# Designing a minibinder against epoxyqueuosine reductase QueH

The target is epoxyqueuosine reductase QueH from Erysipelotrichia, an enzyme that helps make the modified tRNA nucleoside queuosine.

Target sequence: MVKDNKNYAKMMQKELDLLKKDPKPRLLLHVCCGPCFTIPYIELAPFFEITVYYENSNIYPKKEYDRRLEELQKYITKRQYDIKVIAPPYNNEKFNVDLEPFADLPEGHERCRICFRKRLTSLFQFASQNGYDYCGTALSISRYKSASDVNKIGDELSAKYPNVKWLFADFKKQNGYEKSLQICRDYKLYFQEYCGCIFSYQKYQKKVKNKQLEDKKT

Starting binder, 67 residues: QRRLTQDGRDFRLEVDADSMEELFPIWDEVRAELRAAAGGDAKYLSVLIRTDDGIARLTMIAERPDQ

Structure prediction before any mutation:
Amino acid sequence: MVKDNKNYAKMMQKELDLLKKDPKPRLLLHVCCGPCFTIPYIELAPFFEITVYYENSNIYPKKEYDRRLEELQKYITKRQYDIKVIAPPYNNEKFNVDLEPFADLPEGHERCRICFRKRLTSLFQFASQNGYDYCGTALSISRYKSASDVNKIGDELSAKYPNVKWLFADFKKQNGYEKSLQICRDYKLYFQEYCGCIFSYQKYQKKVKNKQLEDKKT
Amino acid sequence: QRRLTQDGRDFRLEVDADSMEELFPIWDEVRAELRAAAGGDAKYLSVLIRTDDGIARLTMIAERPDQ
Repeated sequence: MVKDNKNYAKMMQKELDLLKKDPKPRLLLHVCCGPCFTIPYIELAPFFEITVYYENSNIYPKKEYDRRLEELQKYITKRQYDIKVIAPPYNNEKFNVDLEPFADLPEGHERCRICFRKRLTSLFQFASQNGYDYCGTALSISRYKSASDVNKIGDELSAKYPNVKWLFADFKKQNGYEKSLQICRDYKLYFQEYCGCIFSYQKYQKKVKNKQLEDKKT
Repeated sequence: QRRLTQDGRDFRLEVDADSMEELFPIWDEVRAELRAAAGGDAKYLSVLIRTDDGIARLTMIAERPDQ
């Protein structure tokens, strides 16, 4: 898979350097979990009035969706952040209809790009309807999610929503992932064991079953 | 209908509506009510708007200031 050669972290910094912060522009920030929120918020809070958008109908089962949201809220409360978190309606079955034809693909391929597009479309729609200046995502802090894929999808969507700007970002840079891990340890945040979708859940369940069989002797 | 509960220094205010759009106009009113209950200098507000089973719920949490 060919990565583009754009430096999204520098693109973000260039945009931040141009911002007027009197008043701060409003940013709708897509967040999938507590760990992915930690460092992006610290980096962006000086520049934006941030609302967190928890659009993650991909997460299966619903108990896992609820747990990740709860852990995010607990972190926000412990940090005493005065911010709004919005969790739009959850419907995993409806979300997966478009993904089922790609069920057998590896993580990081077309199924994941469709997943990102569906979640980011919801983000742009909400941001456009509610007067946000920018929208963006914390997904790029994850080592398992392509900053190129996410930013290309966001950029393509921005053409359909001209009243909302896409914030290019790559939060892995400057040890972002490692810094996020330290915060997660300090605040005892839940570490998820699979991406979240039913397709990654099924692979995770096979690993658990195989480990149980290997642990059995005789 | 608004439901205010307290657990120690933690104050929780919940409001249900048929849609998120009904909750946005009352945001400042709900925040002010919660802050008044928790103390005029409530240090922070944790806010969740969530839709489940056709019901939109605004949940705000504030902590009464430590002395």

The site comprises the target strand from Lys84 to Ala87, its flanking loops, and helical residues including Lys62, Asp66, Gln73, Thr77 and Phe126. The binder's third strand pairs with the target strand, and its first helix lies alongside.

All structures and effects here are computed rather than measured, with each effect drawn from a comparison of predicted interfaces. Every mutant is compared with the parent sequence, meaning the best design so far.

## L48M

Might the L48M mutant be expected to bind the target more poorly?

Result: No; predicted binding is similar, and the parent sequence stays. Leu48, in the binder's third strand, rests against target Leu69 and Val85. Methionine keeps these hydrophobic contacts and also reaches target Gln73, to no evident benefit.

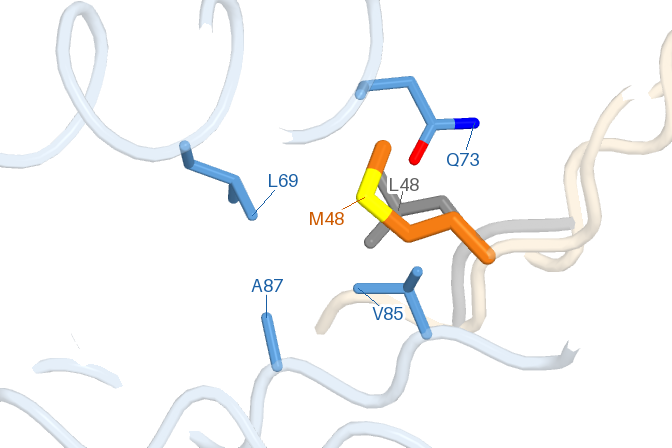
L48M beside target Leu69, Gln73, Val85 and Ala87, with the old side chain gray, the new one orange and target residues blue. Here and below, any dashes link polar atoms that lie close in one sampled model; the text goes by what most predictions agree on, which may be fewer bonds.

## L45K

Claim: the L45K mutant and the parent sequence are predicted to bind about equally. True or false?

Result: True, so leucine stays. In the third strand, Leu45 only grazes target Tyr81, Asp82 and Ile83. Lysine lies against target Thr77 and forms a backbone hydrogen bond with it, while binder Phe24 and Leu48 gain contacts. Extra contacts alone do not guarantee improvement.

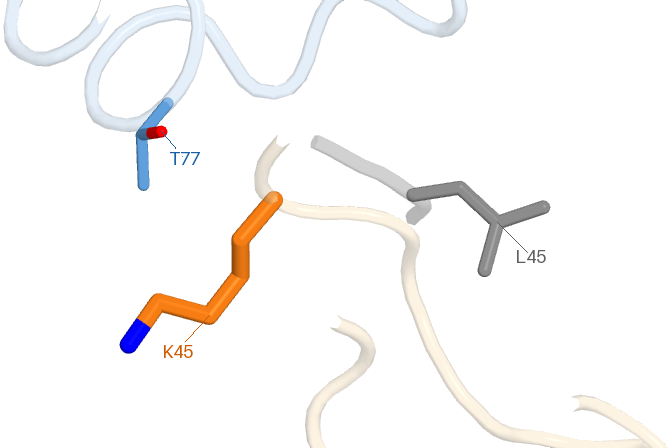
L45K beside target Thr77, with the old binder laid onto the new pose.

## W27Y

How, does the W27Y mutant fare against the target compared with the parent sequence?

Result: It fares better in the prediction and becomes the parent sequence. Both rings, projecting from the first helix, lie against target Lys84, and binder Met20 now also meets target Ile86. The smaller tyrosine may let the helix settle more snugly.

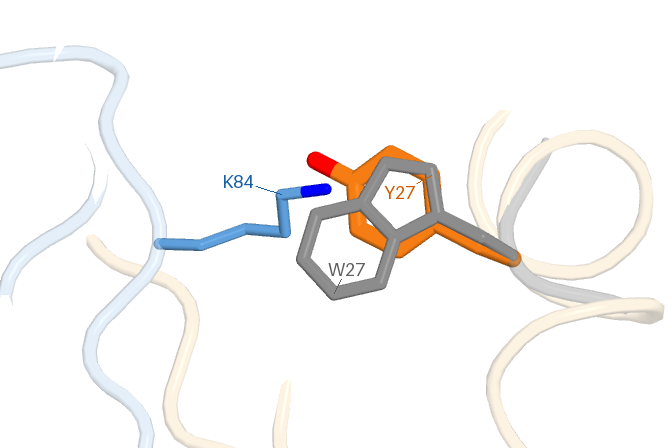
W27Y beside target Lys84.

## T51N

If the binder carried T51N, would its predicted binding get stronger?

Result: No, it would stay about the same, and threonine remains. At this third-strand position, either residue touches target Pro89 and pairs its backbone with target Ala87. That bond needs no side-chain atoms, which may explain the tolerance.

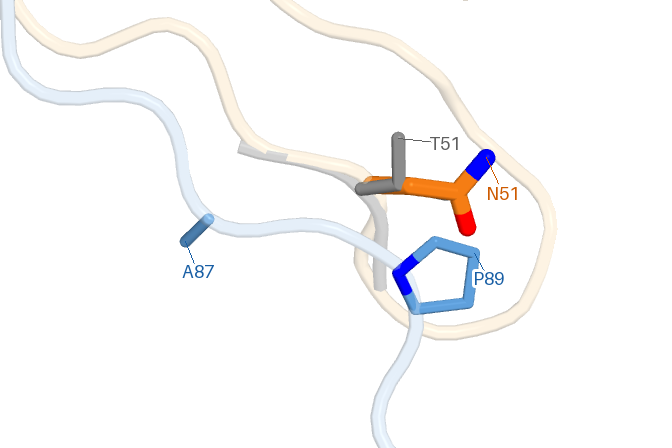
T51N beside target Ala87 and Pro89.

## R50P

Might the R50P mutant be expected to bind less well?

Result: Yes, far poorer binding is expected. Arg50, in the third strand, forms a salt bridge with target Asp66 and touches target Leu69 and Ala87, despite sitting near the target's positive Lys62. The mutant cannot be placed reliably, so its contacts are unknown. Proline removes the charge and probably distorts the pairing strand.

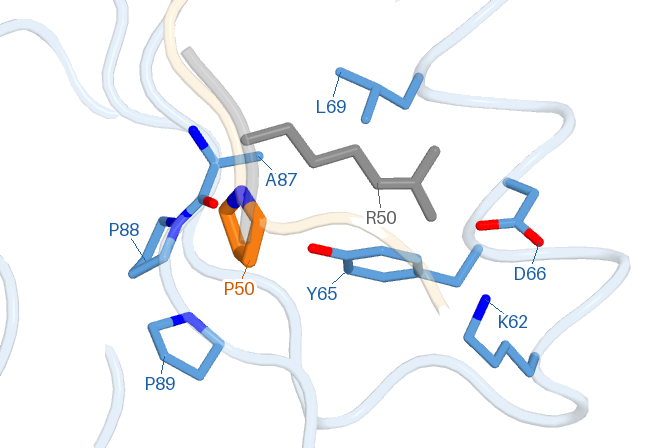
R50P laid onto the earlier design's pose, near target residues including Lys62, Asp66, Leu69 and Ala87.

## M20Y

Claim: M20Y leaves predicted binding about unchanged. True or false?

Result: False; the mutant is predicted to bind far worse. Met20, in the first helix, nestles against target Ile86 and Pro88. With tyrosine, no dependable arrangement of the complex emerges. A rigid, bulky ring may not fit where flexible methionine does.

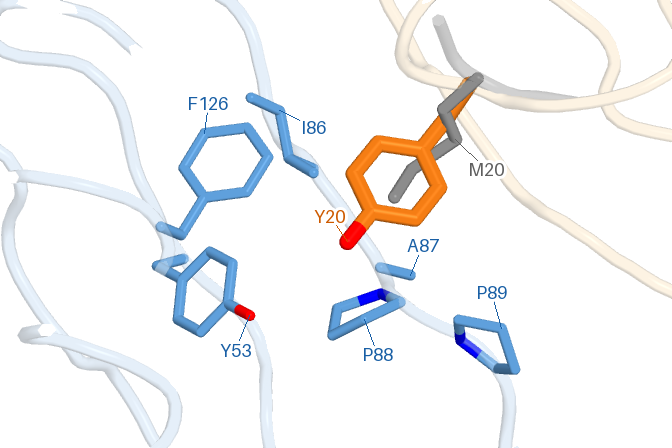
M20Y among target residues including Ile86, Pro88 and Phe126.

## Y44F

Briefly, how does the Y44F mutant compare with the parent sequence?

Result: It is predicted to fare better, and the swap is carried forward. Both third-strand residues rest against target Asp82, so the contacts do not explain the gain. One possibility is that removing the hydroxyl avoids the cost of partly burying a polar group.

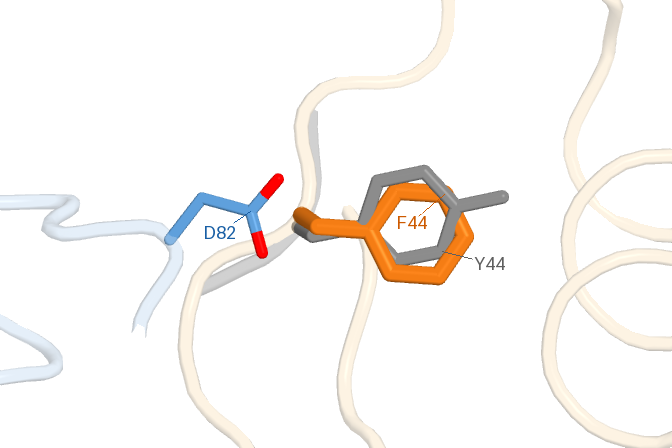
Y44F beside target Asp82.

## D52W

If the binder carried D52W, would its modelled binding strengthen?

Result: No, it would weaken greatly. Asp52, in the third strand, forms a salt bridge with target Lys62, whereas tryptophan finds no lasting partner. The likely cost is the lost charge pair, with no hydrophobic contact in return.

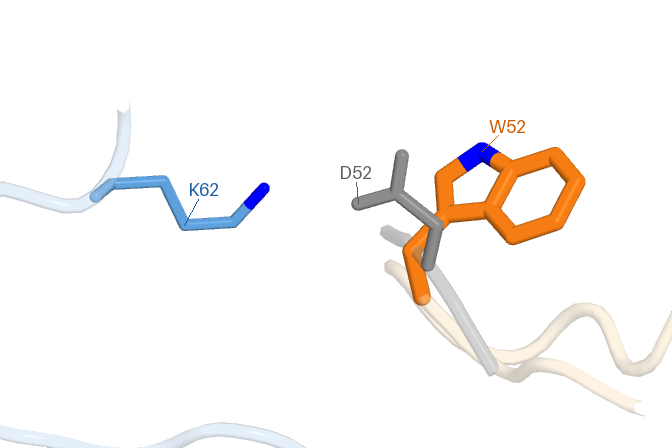
D52W near target Lys62.

## D52R

Might the D52R mutant be expected to bind more poorly?

Result: Yes, much poorer binding is expected. Arginine loses the bridge to target Lys62 and makes no stable contact. Binder Thr51 also loses its backbone bond with target Ala87, although binder Met20 now touches that residue. Since both tryptophan and arginine do badly, aspartate's negative charge probably matters.

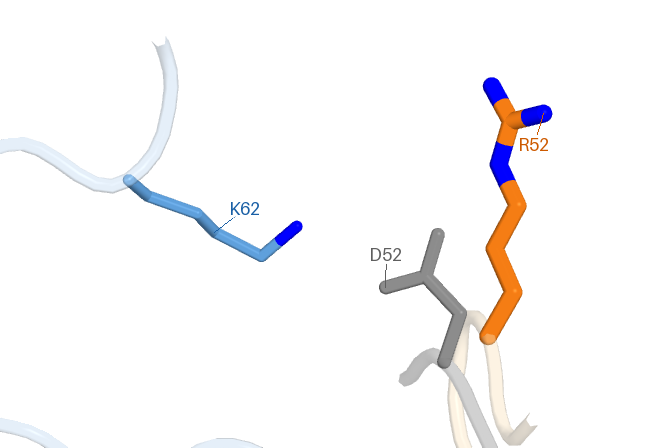
D52R near target Lys62.

## R50Q

Claim: the R50Q mutant is predicted to bind about as well as the parent sequence. True or false?

Result: False; its predicted binding is worse. Glutamine touches target Ala87 but gives up arginine's salt bridge with target Asp66 and its contact with target Leu69. Those interactions seem to outweigh any repulsion between arginine and target Lys62.

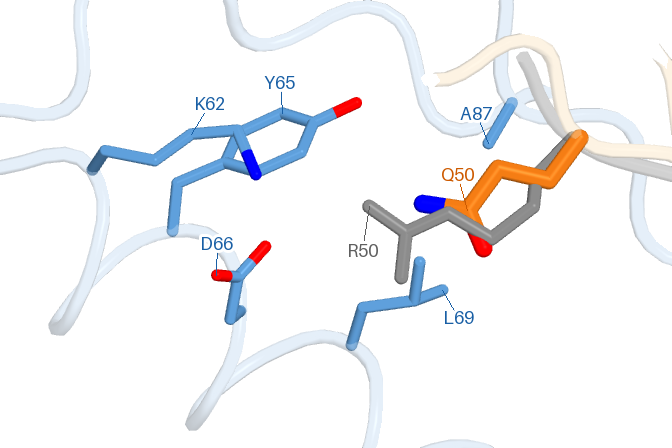
R50Q among target Lys62, Tyr65, Asp66, Leu69 and Ala87.

## F44A

How does the F44A mutant fare relative to the parent sequence?

Result: It fares far worse in the prediction. Binder Phe44 leans on target Asp82, while alanine merely brushes target Tyr81 and Asp82. A new contact between binder Arg50 and target Ala87 does not compensate. Together with Y44F, this suggests that the ring is the useful part.

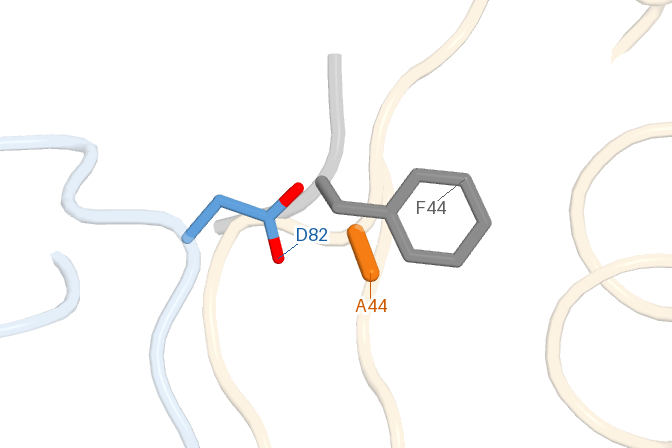
F44A beside target Asp82.

## D10R

If the binder carried D10R, would its computed binding get stronger?

Result: Yes, it would, and this mutant becomes the parent sequence. Asp10, in the second strand, has no persistent target contact, and arginine only skims target Thr77. However, binder Ser46 now sits against Thr77, and binder Val47 gains a backbone hydrogen bond with target Gln73. The benefit may therefore be indirect, through better seating of the third strand.

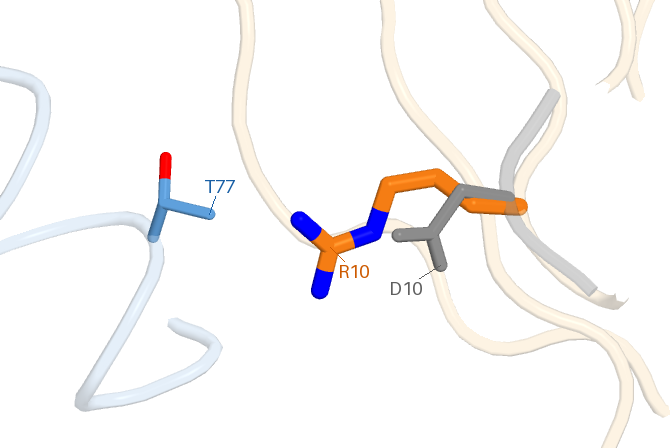
D10R near target Thr77.

## Y27W

Might the Y27W mutant be expected to bind more weakly?

Result: Yes, weaker binding is expected, in agreement with W27Y. Tryptophan still meets target Lys84, and binder Leu48 gains contact with target Gln73. Yet binder Ser46 no longer nestles against target Thr77, and binder Val47 loses its bond with Gln73. The larger ring may shift the whole binder.

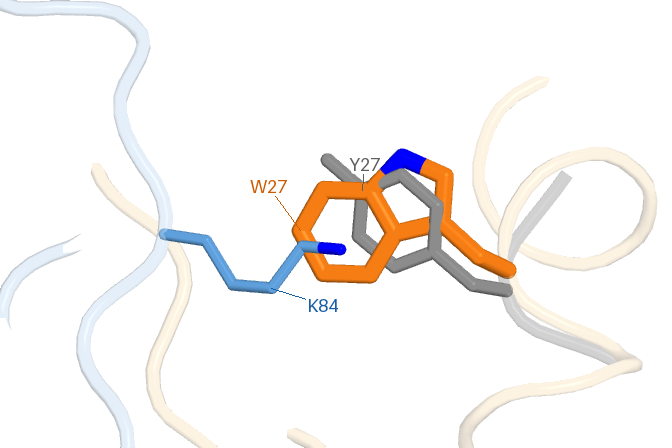
Y27W beside target Lys84.

## L48I

Claim: the L48I mutant and the parent sequence should bind about equally. True or false?

Result: False; the mutant is predicted to bind worse. Binder Leu48 here touches target Val85, and isoleucine adds target Leu69 and Gln73. But binder Ser46 loses its packing and hydrogen bond with target Thr77, and binder Val47 its bond with Gln73. Branching next to the backbone, which leucine and methionine both lack, may disturb the strand's fit.

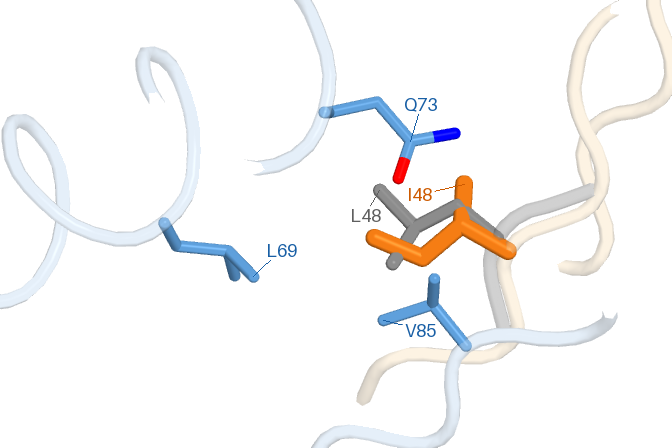
L48I beside target Leu69, Gln73 and Val85.

## L45R

How would you sum up the L45R mutant against the parent sequence?

Result: It is predicted to fare far worse. Binder Leu45 now lies against target Thr77 and Gln80. Arginine keeps the Gln80 contact and makes a backbone hydrogen bond with Thr77. Although binder Leu48 and Ile49 gain contacts, binder Ser46 and Val47 lose their bonds with target Thr77 and Gln73, respectively. Lysine is tolerated in the starting design, so arginine's bulk or the changed parent sequence seems a likelier cause than charge alone.

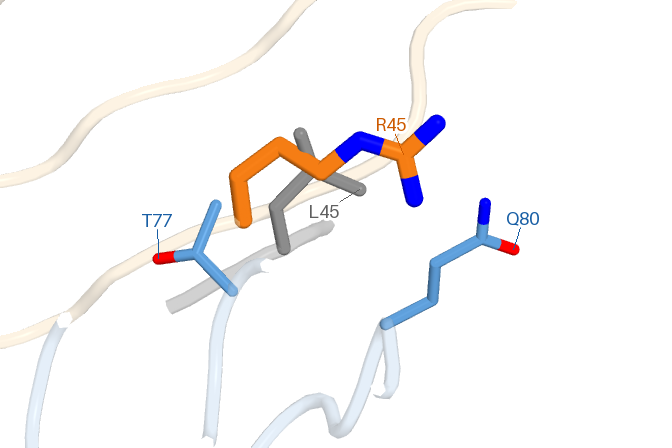
L45R beside target Thr77 and Gln80.

## M20I

If the binder carried M20I, would its predicted binding tighten?

Result: No, it would weaken instead. Methionine fits against target Ile86 and Pro88, whereas isoleucine hardly reaches them or their neighbors. Binder Phe24 gains contact with target Asn130, but binder Val47 loses its bond with target Gln73. Together with M20Y, this suggests a need for both reach and flexibility.

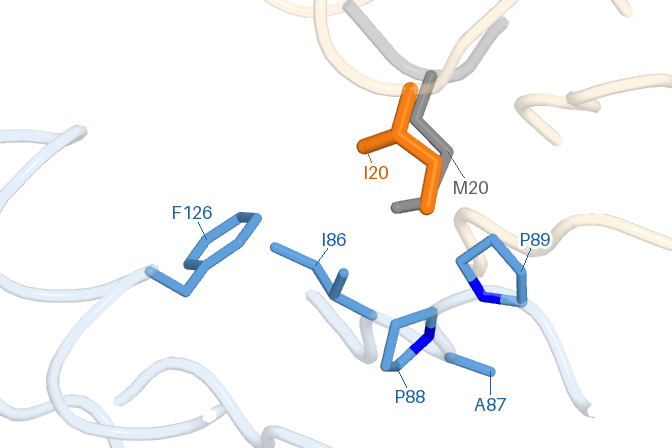
M20I among target Ile86, Ala87, Pro88, Pro89 and Phe126.

## D10R/W27Y/Y44F

The best design in the series carries D10R/W27Y/Y44F. It is predicted to bind far better than the starting binder, and its interface is modelled with confidence.

Final sequence: QRRLTQDGRRFRLEVDADSMEELFPIYDEVRAELRAAAGGDAKFLSVLIRTDDGIARLTMIAERPDQ

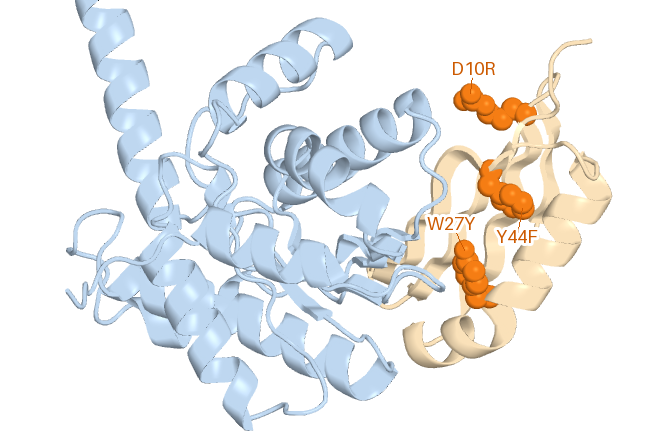
The whole final complex, with the target pale blue, the binder pale orange and side chains that differ from the start as orange spheres.

## What this target wants from a binder

The predictions favor a binder strand whose backbone, at Val47 and Ile49, pairs with target Ile83, Val85 and Ala87. Hydrogen bonds from binder Ser46 to target Thr77 and from binder Val47 to target Gln73 appear worth protecting, since several poorer mutants lose one or both. Complementary charges are also favored, with binder Arg50 facing target Asp66 and binder Asp52 facing target Lys62.

For packing, the predictions favor flexible methionine at binder position 20, tyrosine over tryptophan at 27, and phenylalanine at 44. Leucine serves well at 45 and 48, threonine or asparagine suits 51, and arginine outranks aspartate at the peripheral position 10. Binder Phe24 meets target Phe126 and binder Arg31 pairs with target Asp82, though no swap tests either.

The predictions disfavor proline or glutamine at binder position 50, loss of the acid at 52, tyrosine or isoleucine at 20, alanine at 44, arginine at 45 and isoleucine at 48.